The target is a class E sortase from Actinomadura.

Target sequence: MQLRQLLAGAAAGVLGWAGLAAPVDAAAAPALAASVTARPGPGARARQRVELIIPRLRLDGRVREGVSESNLKRGVGHYPGTARPGQVGNAVFLGHRTTGAAPFGDLEELTRDDPVVLVSGNRRYVYRVTGTKIILPGDRRVLAPVPMEPGRAATEGWVTLVTCYPRGFDSHRFVVFAHLDH

Starting nanobody, numbered sequentially along the chain: QVQLVESGGGLAKPGGSLRLSCVATGTIHRAIFMGWYRQAPGKDRELVAEITFGRNTNYADSVKGRFTISRDDAKNAVYLQMSDLKSEDTAVYYCNIEDAYITRPSVDLYEYWGQGTRVTVSS

Structure prediction before any mutation:
Amino acid sequence: MQLRQLLAGAAAGVLGWAGLAAPVDAAAAPALAASVTARPGPGARARQRVELIIPRLRLDGRVREGVSESNLKRGVGHYPGTARPGQVGNAVFLGHRTTGAAPFGDLEELTRDDPVVLVSGNRRYVYRVTGTKIILPGDRRVLAPVPMEPGRAATEGWVTLVTCYPRGFDSHRFVVFAHLDH
Amino acid sequence: QVQLVESGGGLAKPGGSLRLSCVATGTIHRAIFMGWYRQAPGKDRELVAEITFGRNTNYADSVKGRFTISRDDAKNAVYLQMSDLKSEDTAVYYCNIEDAYITRPSVDLYEYWGQGTRVTVSS
Repeated sequence: MQLRQLLAGAAAGVLGWAGLAAPVDAAAAPALAASVTARPGPGARARQRVELIIPRLRLDGRVREGVSESNLKRGVGHYPGTARPGQVGNAVFLGHRTTGAAPFGDLEELTRDDPVVLVSGNRRYVYRVTGTKIILPGDRRVLAPVPMEPGRAATEGWVTLVTCYPRGFDSHRFVVFAHLDH
Repeated sequence: QVQLVESGGGLAKPGGSLRLSCVATGTIHRAIFMGWYRQAPGKDRELVAEITFGRNTNYADSVKGRFTISRDDAKNAVYLQMSDLKSEDTAVYYCNIEDAYITRPSVDLYEYWGQGTRVTVSS
């Protein structure tokens, strides 16, 4: 199952996440999060651990930065260049449906208003599911700062969860969108 | 009604140890977080340690290497082993559990707090 080829389409997804994708998501507005939190220095950020908890799915797993096959075998990967937990913009996470740890095996069970919780450092961020969509693997709109709306500037935080669809195939992607709850 | 019953606080000398315990009475469905916070006089409450359902832990920098959190889901309990205690650890320690109640129409999150147990570290 070639989940990591979802959006880049090009094999550049293997290397493109390695920080070379200098994201131009200038629409991400860090002002509120930066002004409210005592942001640590660069070294402390390098150790920031991210965890994804989705109660309906019984999912509680570490999020690894990048969508390499080794990361996705172990669990959930954060798509490089997309927003970080709690930030304005779209934080995109990939997970296998049937391969390896398969953290998103039952992603279809999520319904509107289900909590999707991200933990980053000492902060808990609760997102609420707003909807789902089935897309083709090359549909890059899912990476936009407002999911599926690439011309729109983000003013709020989003999470997008992506897995293969249907179960046992990789012809499509099942996508869940969630909006930051306060 | 869920109540969190804390024990194990008290007086310790610098370099000493204490073990805090917190047991929930009533029904806990799925505790997605269990943890300990503390509040010293005149200061804001701060996270000391937390442990998730998946057993991932998070510690305040000031206690890393000295404190260890653990949980026992069969007893709905969370523990804090405190070693190498310092005067700066003096505070009221509060147990926290966040429970997720999963039903067909919704997933409800409930947050519970203990009444606090005092820890005093002085020579």

All structures and binding effects described here come from computation, so however plausible, they remain unmeasured predictions.

## Round 1: Tyr59

What happens with glutamate in place of the binder's Tyr59, in CDR2?

Computed binding stays about level. The tyrosine only grazes target Asn122, and the glutamate finds no lasting partner, so this position seems to contribute little. The starting nanobody remains the best design so far.

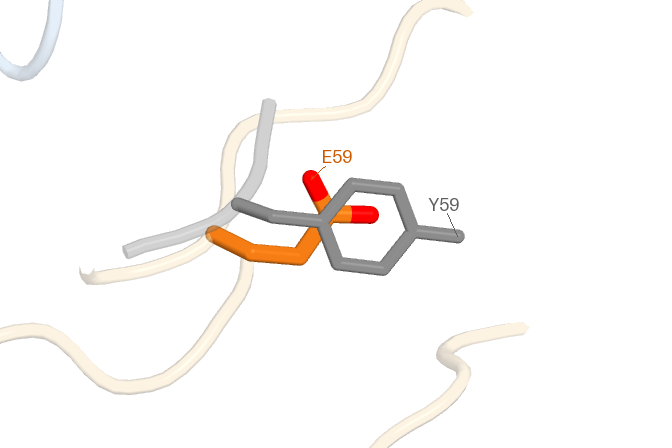
Glutamate in place of Tyr59, with the old side chain gray and the new one orange; target residues, blue in these close-ups, are too distant to appear. Dashes in these pictures mark polar contacts in a single prediction; the text goes by what most predictions agree on, which may be fewer bonds.

## Round 2: Thr52

How does the binder fare with leucine in place of Thr52, also in CDR2?

The result is a large predicted loss. Threonine hydrogen-bonds to target Glu51 and Asp60 and rests against Glu51 and Ile53, whereas the leucine variant cannot be placed reliably on the target. Leucine has no polar group to offer those acids, which probably explains the loss. Thr52 stays.

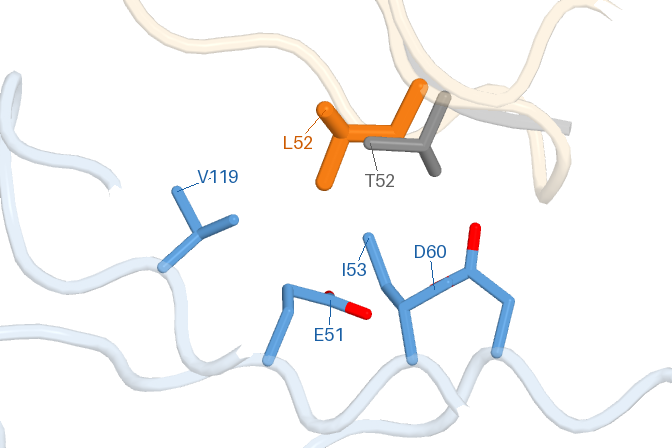
Leucine in place of Thr52, beside target Glu51, Ile53, Asp60 and Val119.

## Round 3: Gly54 and Val107

What follows from asparagine in place of the binder's Gly54, in CDR2, together with glycine in place of Val107, in CDR3?

The pair is predicted to destabilize the complex severely. Beforehand, the Gly54 backbone hydrogen-bonds to target Asp60, and Val107 lies against target Pro55, Arg56 and Pro115. Afterward, no dependable binding arrangement emerges. Either swap or both could be responsible, and neither is kept.

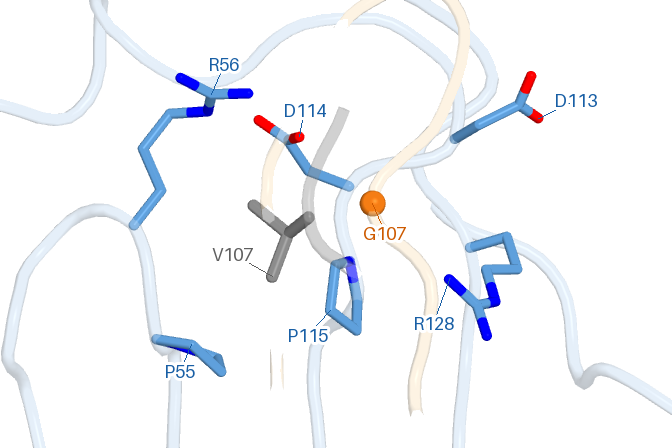
Glycine in place of Val107, near target Pro55, Arg56, Asp114 and Pro115.

## Round 4: Ser106

What is the effect of arginine in place of the binder's Ser106, in CDR3?

Computed binding goes up. Serine just brushes target Arg56, while arginine lightly touches both Arg56 and Asp114. Attraction to the aspartate may help, but no salt bridge appears, and such faint contacts do not really explain the gain. Arg106 joins the best design so far.

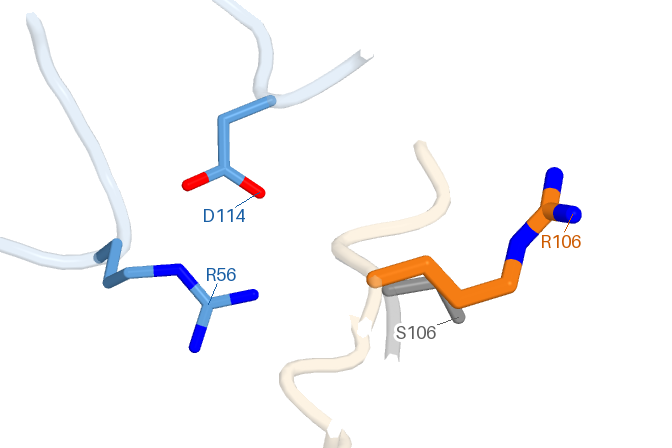
Arginine in place of Ser106, near target Arg56 and Asp114.

## Round 5: Val107

With Arg106 present, what does glycine in place of the binder's Val107 do by itself?

It brings a predicted loss. Glycine keeps the backbone hydrogen bond to target Arg128 and adds one to Asp114, but gives up valine's packing against Pro55, Arg56 and Pro115. Binder Ile102 settles against Arg56 and Pro115, and binder Arg104 comes near the like-charged Arg56. The new contacts apparently cannot replace valine's nonpolar bulk, so Val107 stays.

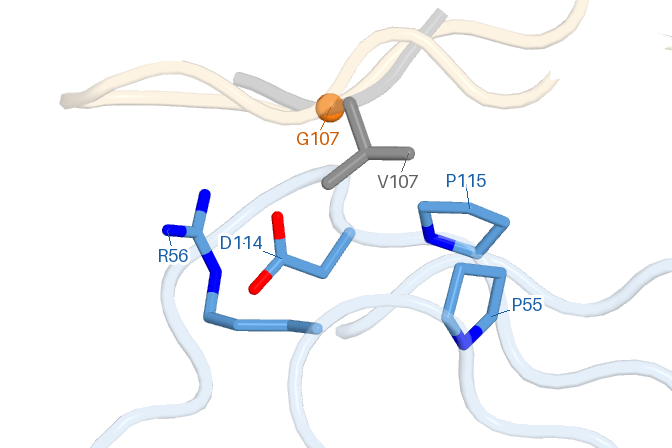
Glycine in place of Val107, with target Pro55, Arg56, Asp114 and Pro115.

## Round 6: Glu111

How does tyrosine in place of the binder's Glu111, in CDR3, affect the complex?

The swap is predicted to destabilize it. Glutamate only skims target Arg124, and tyrosine makes no persistent contact. Binder Ile102 gains packing on target Arg56, but binder Leu47, Asn58 and Asn96 lose contacts with target Asn122, Gly121 and Arg124, respectively. A negative charge near Arg124 may help hold this side of the interface together. Glu111 is retained.

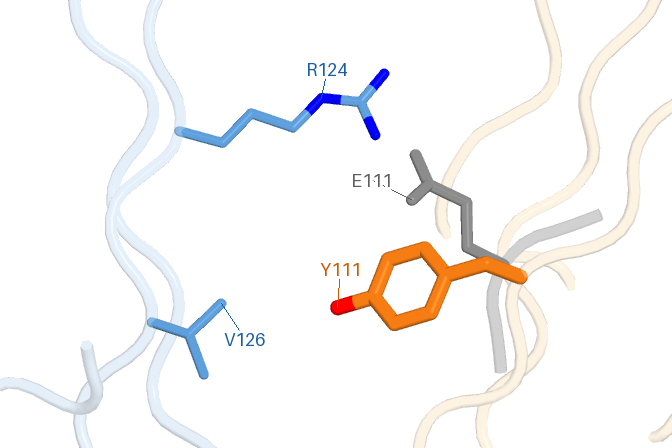
Tyrosine in place of Glu111, near target Arg124 and Val126.

## Round 7: Thr52 and Gly54

What comes of arginine in place of Thr52 along with threonine in place of Gly54, both in the binder's CDR2?

Together they give a predicted gain. Where Thr52 made hydrogen bonds, Arg52 forms salt bridges with target Glu51 and Asp60, while still lying against Ile53. Thr54 packs against Asp60 and hydrogen-bonds to it, where glycine offered only its backbone.

Meanwhile, binder Arg30 loses its hydrogen bond to the backbone of target Pro55, and binder Ile32 and Phe33 slip off target Ile53. A better match to the acids plausibly outweighs this, though the credit cannot be divided between the swaps. Both are carried forward.

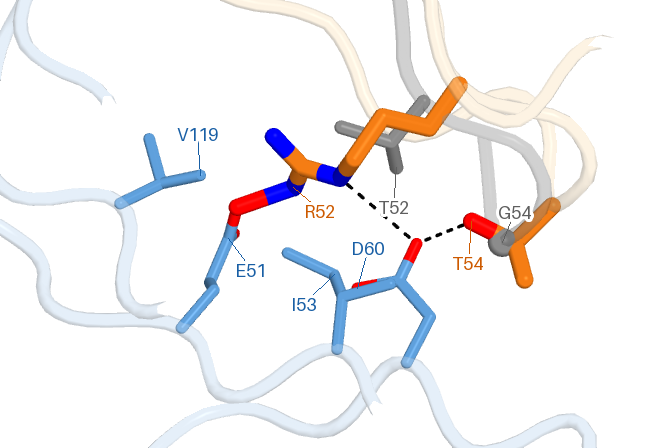
Arginine in place of Thr52 and threonine in place of Gly54, with target Glu51, Ile53 and Asp60.

## Round 8: Arg104

What happens with proline in place of the binder's Arg104, in CDR3?

Computed binding goes down sharply. Arginine has only a glancing contact with target Arg56, and proline has no stable partner. The backbone hydrogen bond to Arg56 passes from binder Thr103 to Pro105, while binder Arg30 and Phe33 regain their contacts with target Pro55 and Ile53.

These exchanges hardly account for so large a drop. Proline restricts the backbone and, next to Pro105, may force an unfavorable loop shape. Arg104 stays.

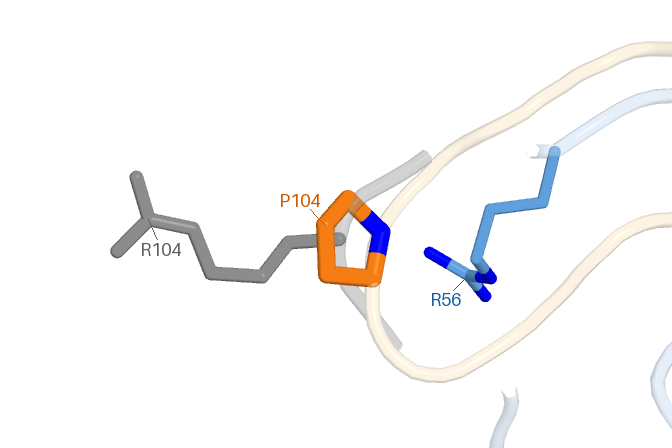
Proline in place of Arg104, near target Arg56.

## Round 9: Arg52

What does lysine in place of the binder's Arg52 do?

It leaves predicted stability essentially unchanged. Lysine preserves the salt bridge to target Glu51 and the packing on Ile53, but lacks arginine's bridge to Asp60. Binder Phe33 regains contact with target Ile53. Either long, positive side chain seems to suit this acidic spot, and the best design so far keeps Arg52.

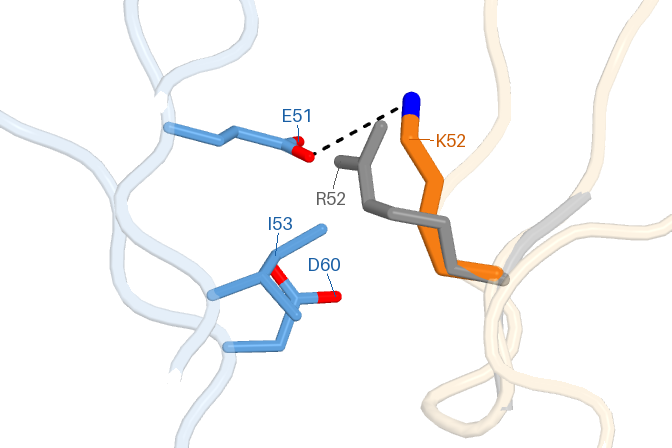
Lysine in place of Arg52, with the old binder overlaid on the new pose beside target Glu51, Ile53 and Asp60.

## Round 10: Phe33

How does the complex respond to tyrosine in place of the binder's Phe33, in CDR1?

A large predicted loss follows. Phenylalanine rests on target Val117, Val119 and Arg124, whereas tyrosine holds on to Arg124 alone. Binder Glu50 also loses its salt bridge to Arg124, and binder Asn56 its hydrogen bond to target Asp60. The added hydroxyl probably fits poorly on this nonpolar strand surface and shifts the ring. Phe33 remains.

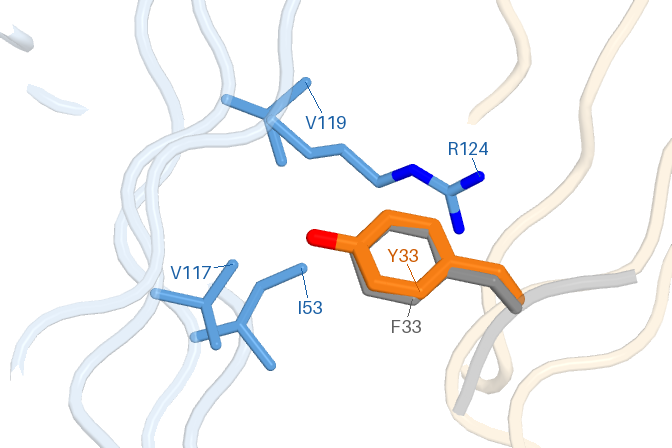
Tyrosine in place of Phe33, with target Ile53, Val117, Val119 and Arg124.

## Round 11: Val107

What about phenylalanine in place of the binder's Val107?

This is predicted to destabilize the complex greatly. Valine nestles against target Arg56 and Pro115, but with phenylalanine the model finds no trustworthy placement for the binder. Taken with the glycine result, this suggests a space that needs filling yet cannot hold an aromatic ring. The swap is dropped.

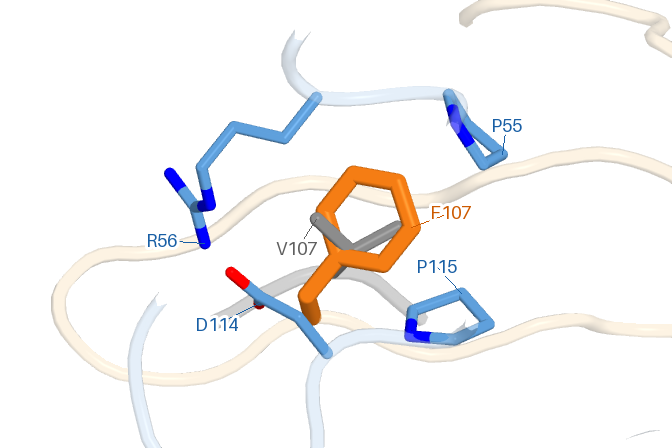
Phenylalanine in place of Val107, near target Pro55, Arg56, Asp114 and Pro115.

## Round 12: Thr54 and Val107

How does the binder fare with aspartate in place of Thr54 and isoleucine in place of Val107?

Computed binding goes down steeply. Thr54 had hydrogen-bonded to target Asp60, and Val107 had packed against target Arg56 and Pro115; the variant's position on the target is now uncertain. Aspartate could repel Asp60 and isoleucine could crowd its site, but neither is tested alone. Both are discarded.

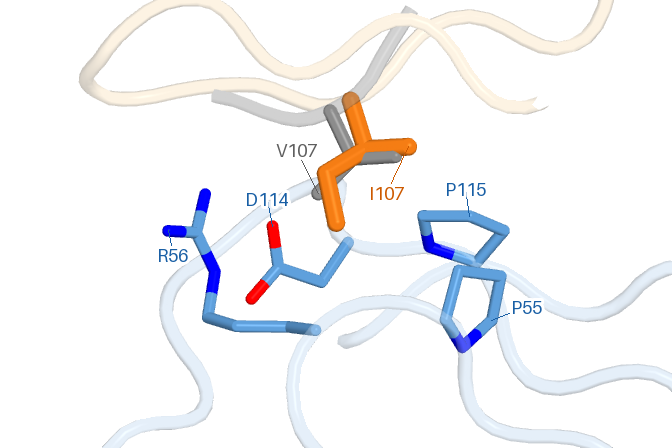
Isoleucine in place of Val107, near target Pro55, Arg56, Asp114 and Pro115.

## Round 13: Thr54

What results from serine in place of the binder's Thr54?

There is no clear predicted gain or loss. Like threonine, serine hydrogen-bonds to target Asp60 and sits against it. The shared hydroxyl appears sufficient, with threonine's methyl group adding little. The best design so far keeps Thr54.

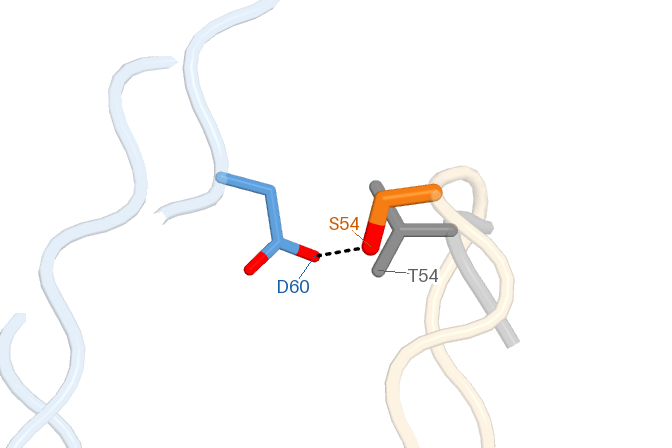
Serine in place of Thr54, beside target Asp60.

## Round 14: Leu109

What does histidine in place of the binder's Leu109, in CDR3, do to the complex?

It is predicted to destabilize it substantially. Leucine packs against target Pro115, while histidine instead lies against Arg128 and hydrogen-bonds to it. Binder Ala100 also loses its packing on target Pro55, as do binder Arg52 and Phe53 on target Asp60. The new polar contact seems a poor trade for nonpolar cover over the prolines. Leu109 stays.

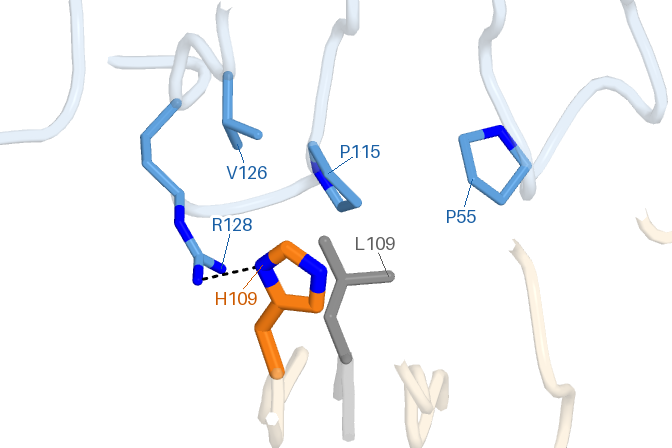
Histidine in place of Leu109, with target Pro55, Pro115, Val126 and Arg128.

## Round 15: Glu98

What is the outcome with leucine in place of the binder's Glu98, in CDR3?

The swap is predicted to stabilize the complex. Glutamate forms a salt bridge with target Arg124, which leucine merely brushes, and binder Asn58 loses its hydrogen bond to the backbone of target Gly121. The contacts therefore do not explain the gain. With binder Glu50 and Glu111 also near Arg124, this charge may be redundant and costly to shield from water. Leu98 is kept.

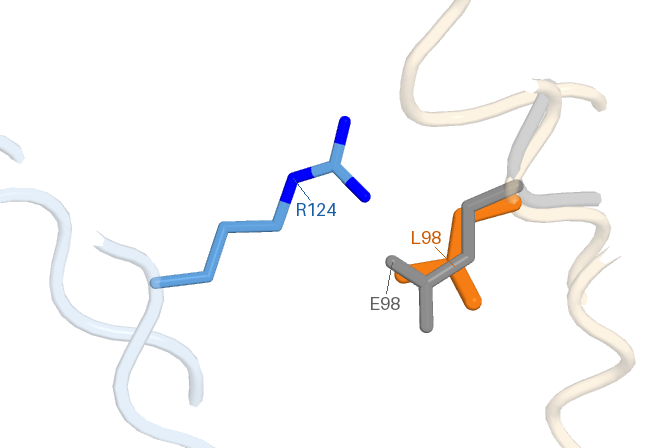
Leucine in place of Glu98, beside target Arg124.

## The resulting design

The best design overall carries Arg52, Thr54, Leu98 and Arg106. Its modelled interface is confident, and it shows a large predicted gain over the start.

Final sequence: QVQLVESGGGLAKPGGSLRLSCVATGTIHRAIFMGWYRQAPGKDRELVAEIRFTRNTNYADSVKGRFTISRDDAKNAVYLQMSDLKSEDTAVYYCNILDAYITRPRVDLYEYWGQGTRVTVSS

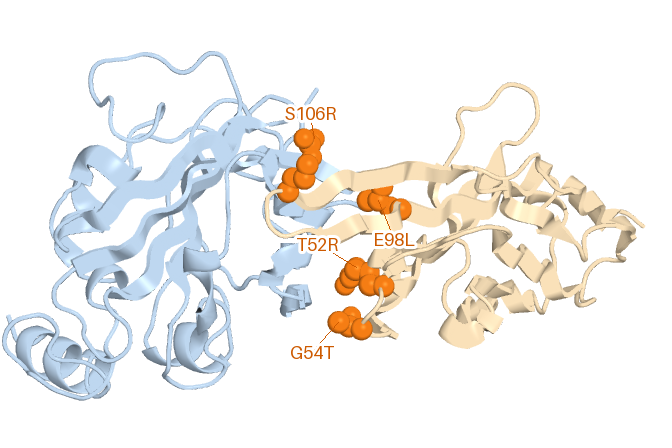
The whole final complex, with the target pale blue, the binder pale orange and the changed side chains as orange spheres.

## What this target wants

At target Glu51 and Asp60, the predictions favor arginine or lysine at binder position 52, accompanied by a small hydroxyl side chain, threonine or serine, at 54.

They favor well-fitted nonpolar groups on the neighboring surfaces: Phe33 over target Ile53, Val117 and Val119, Val107 against target Arg56 and Pro115, and Leu109 on Pro115. Binder Ile32, Ala100 and Ile102 cover target Pro55, though they were never varied.

In the final model, target Arg124 forms salt bridges with binder Glu50 and Glu111, while position 98 does better as leucine than as another acid. Arginine is also favored over serine at binder position 106, despite little direct contact.

The predictions argue against leucine at binder position 52, added polarity at 33 or 109, glycine or an aromatic ring at 107, proline at 104 and tyrosine at 111.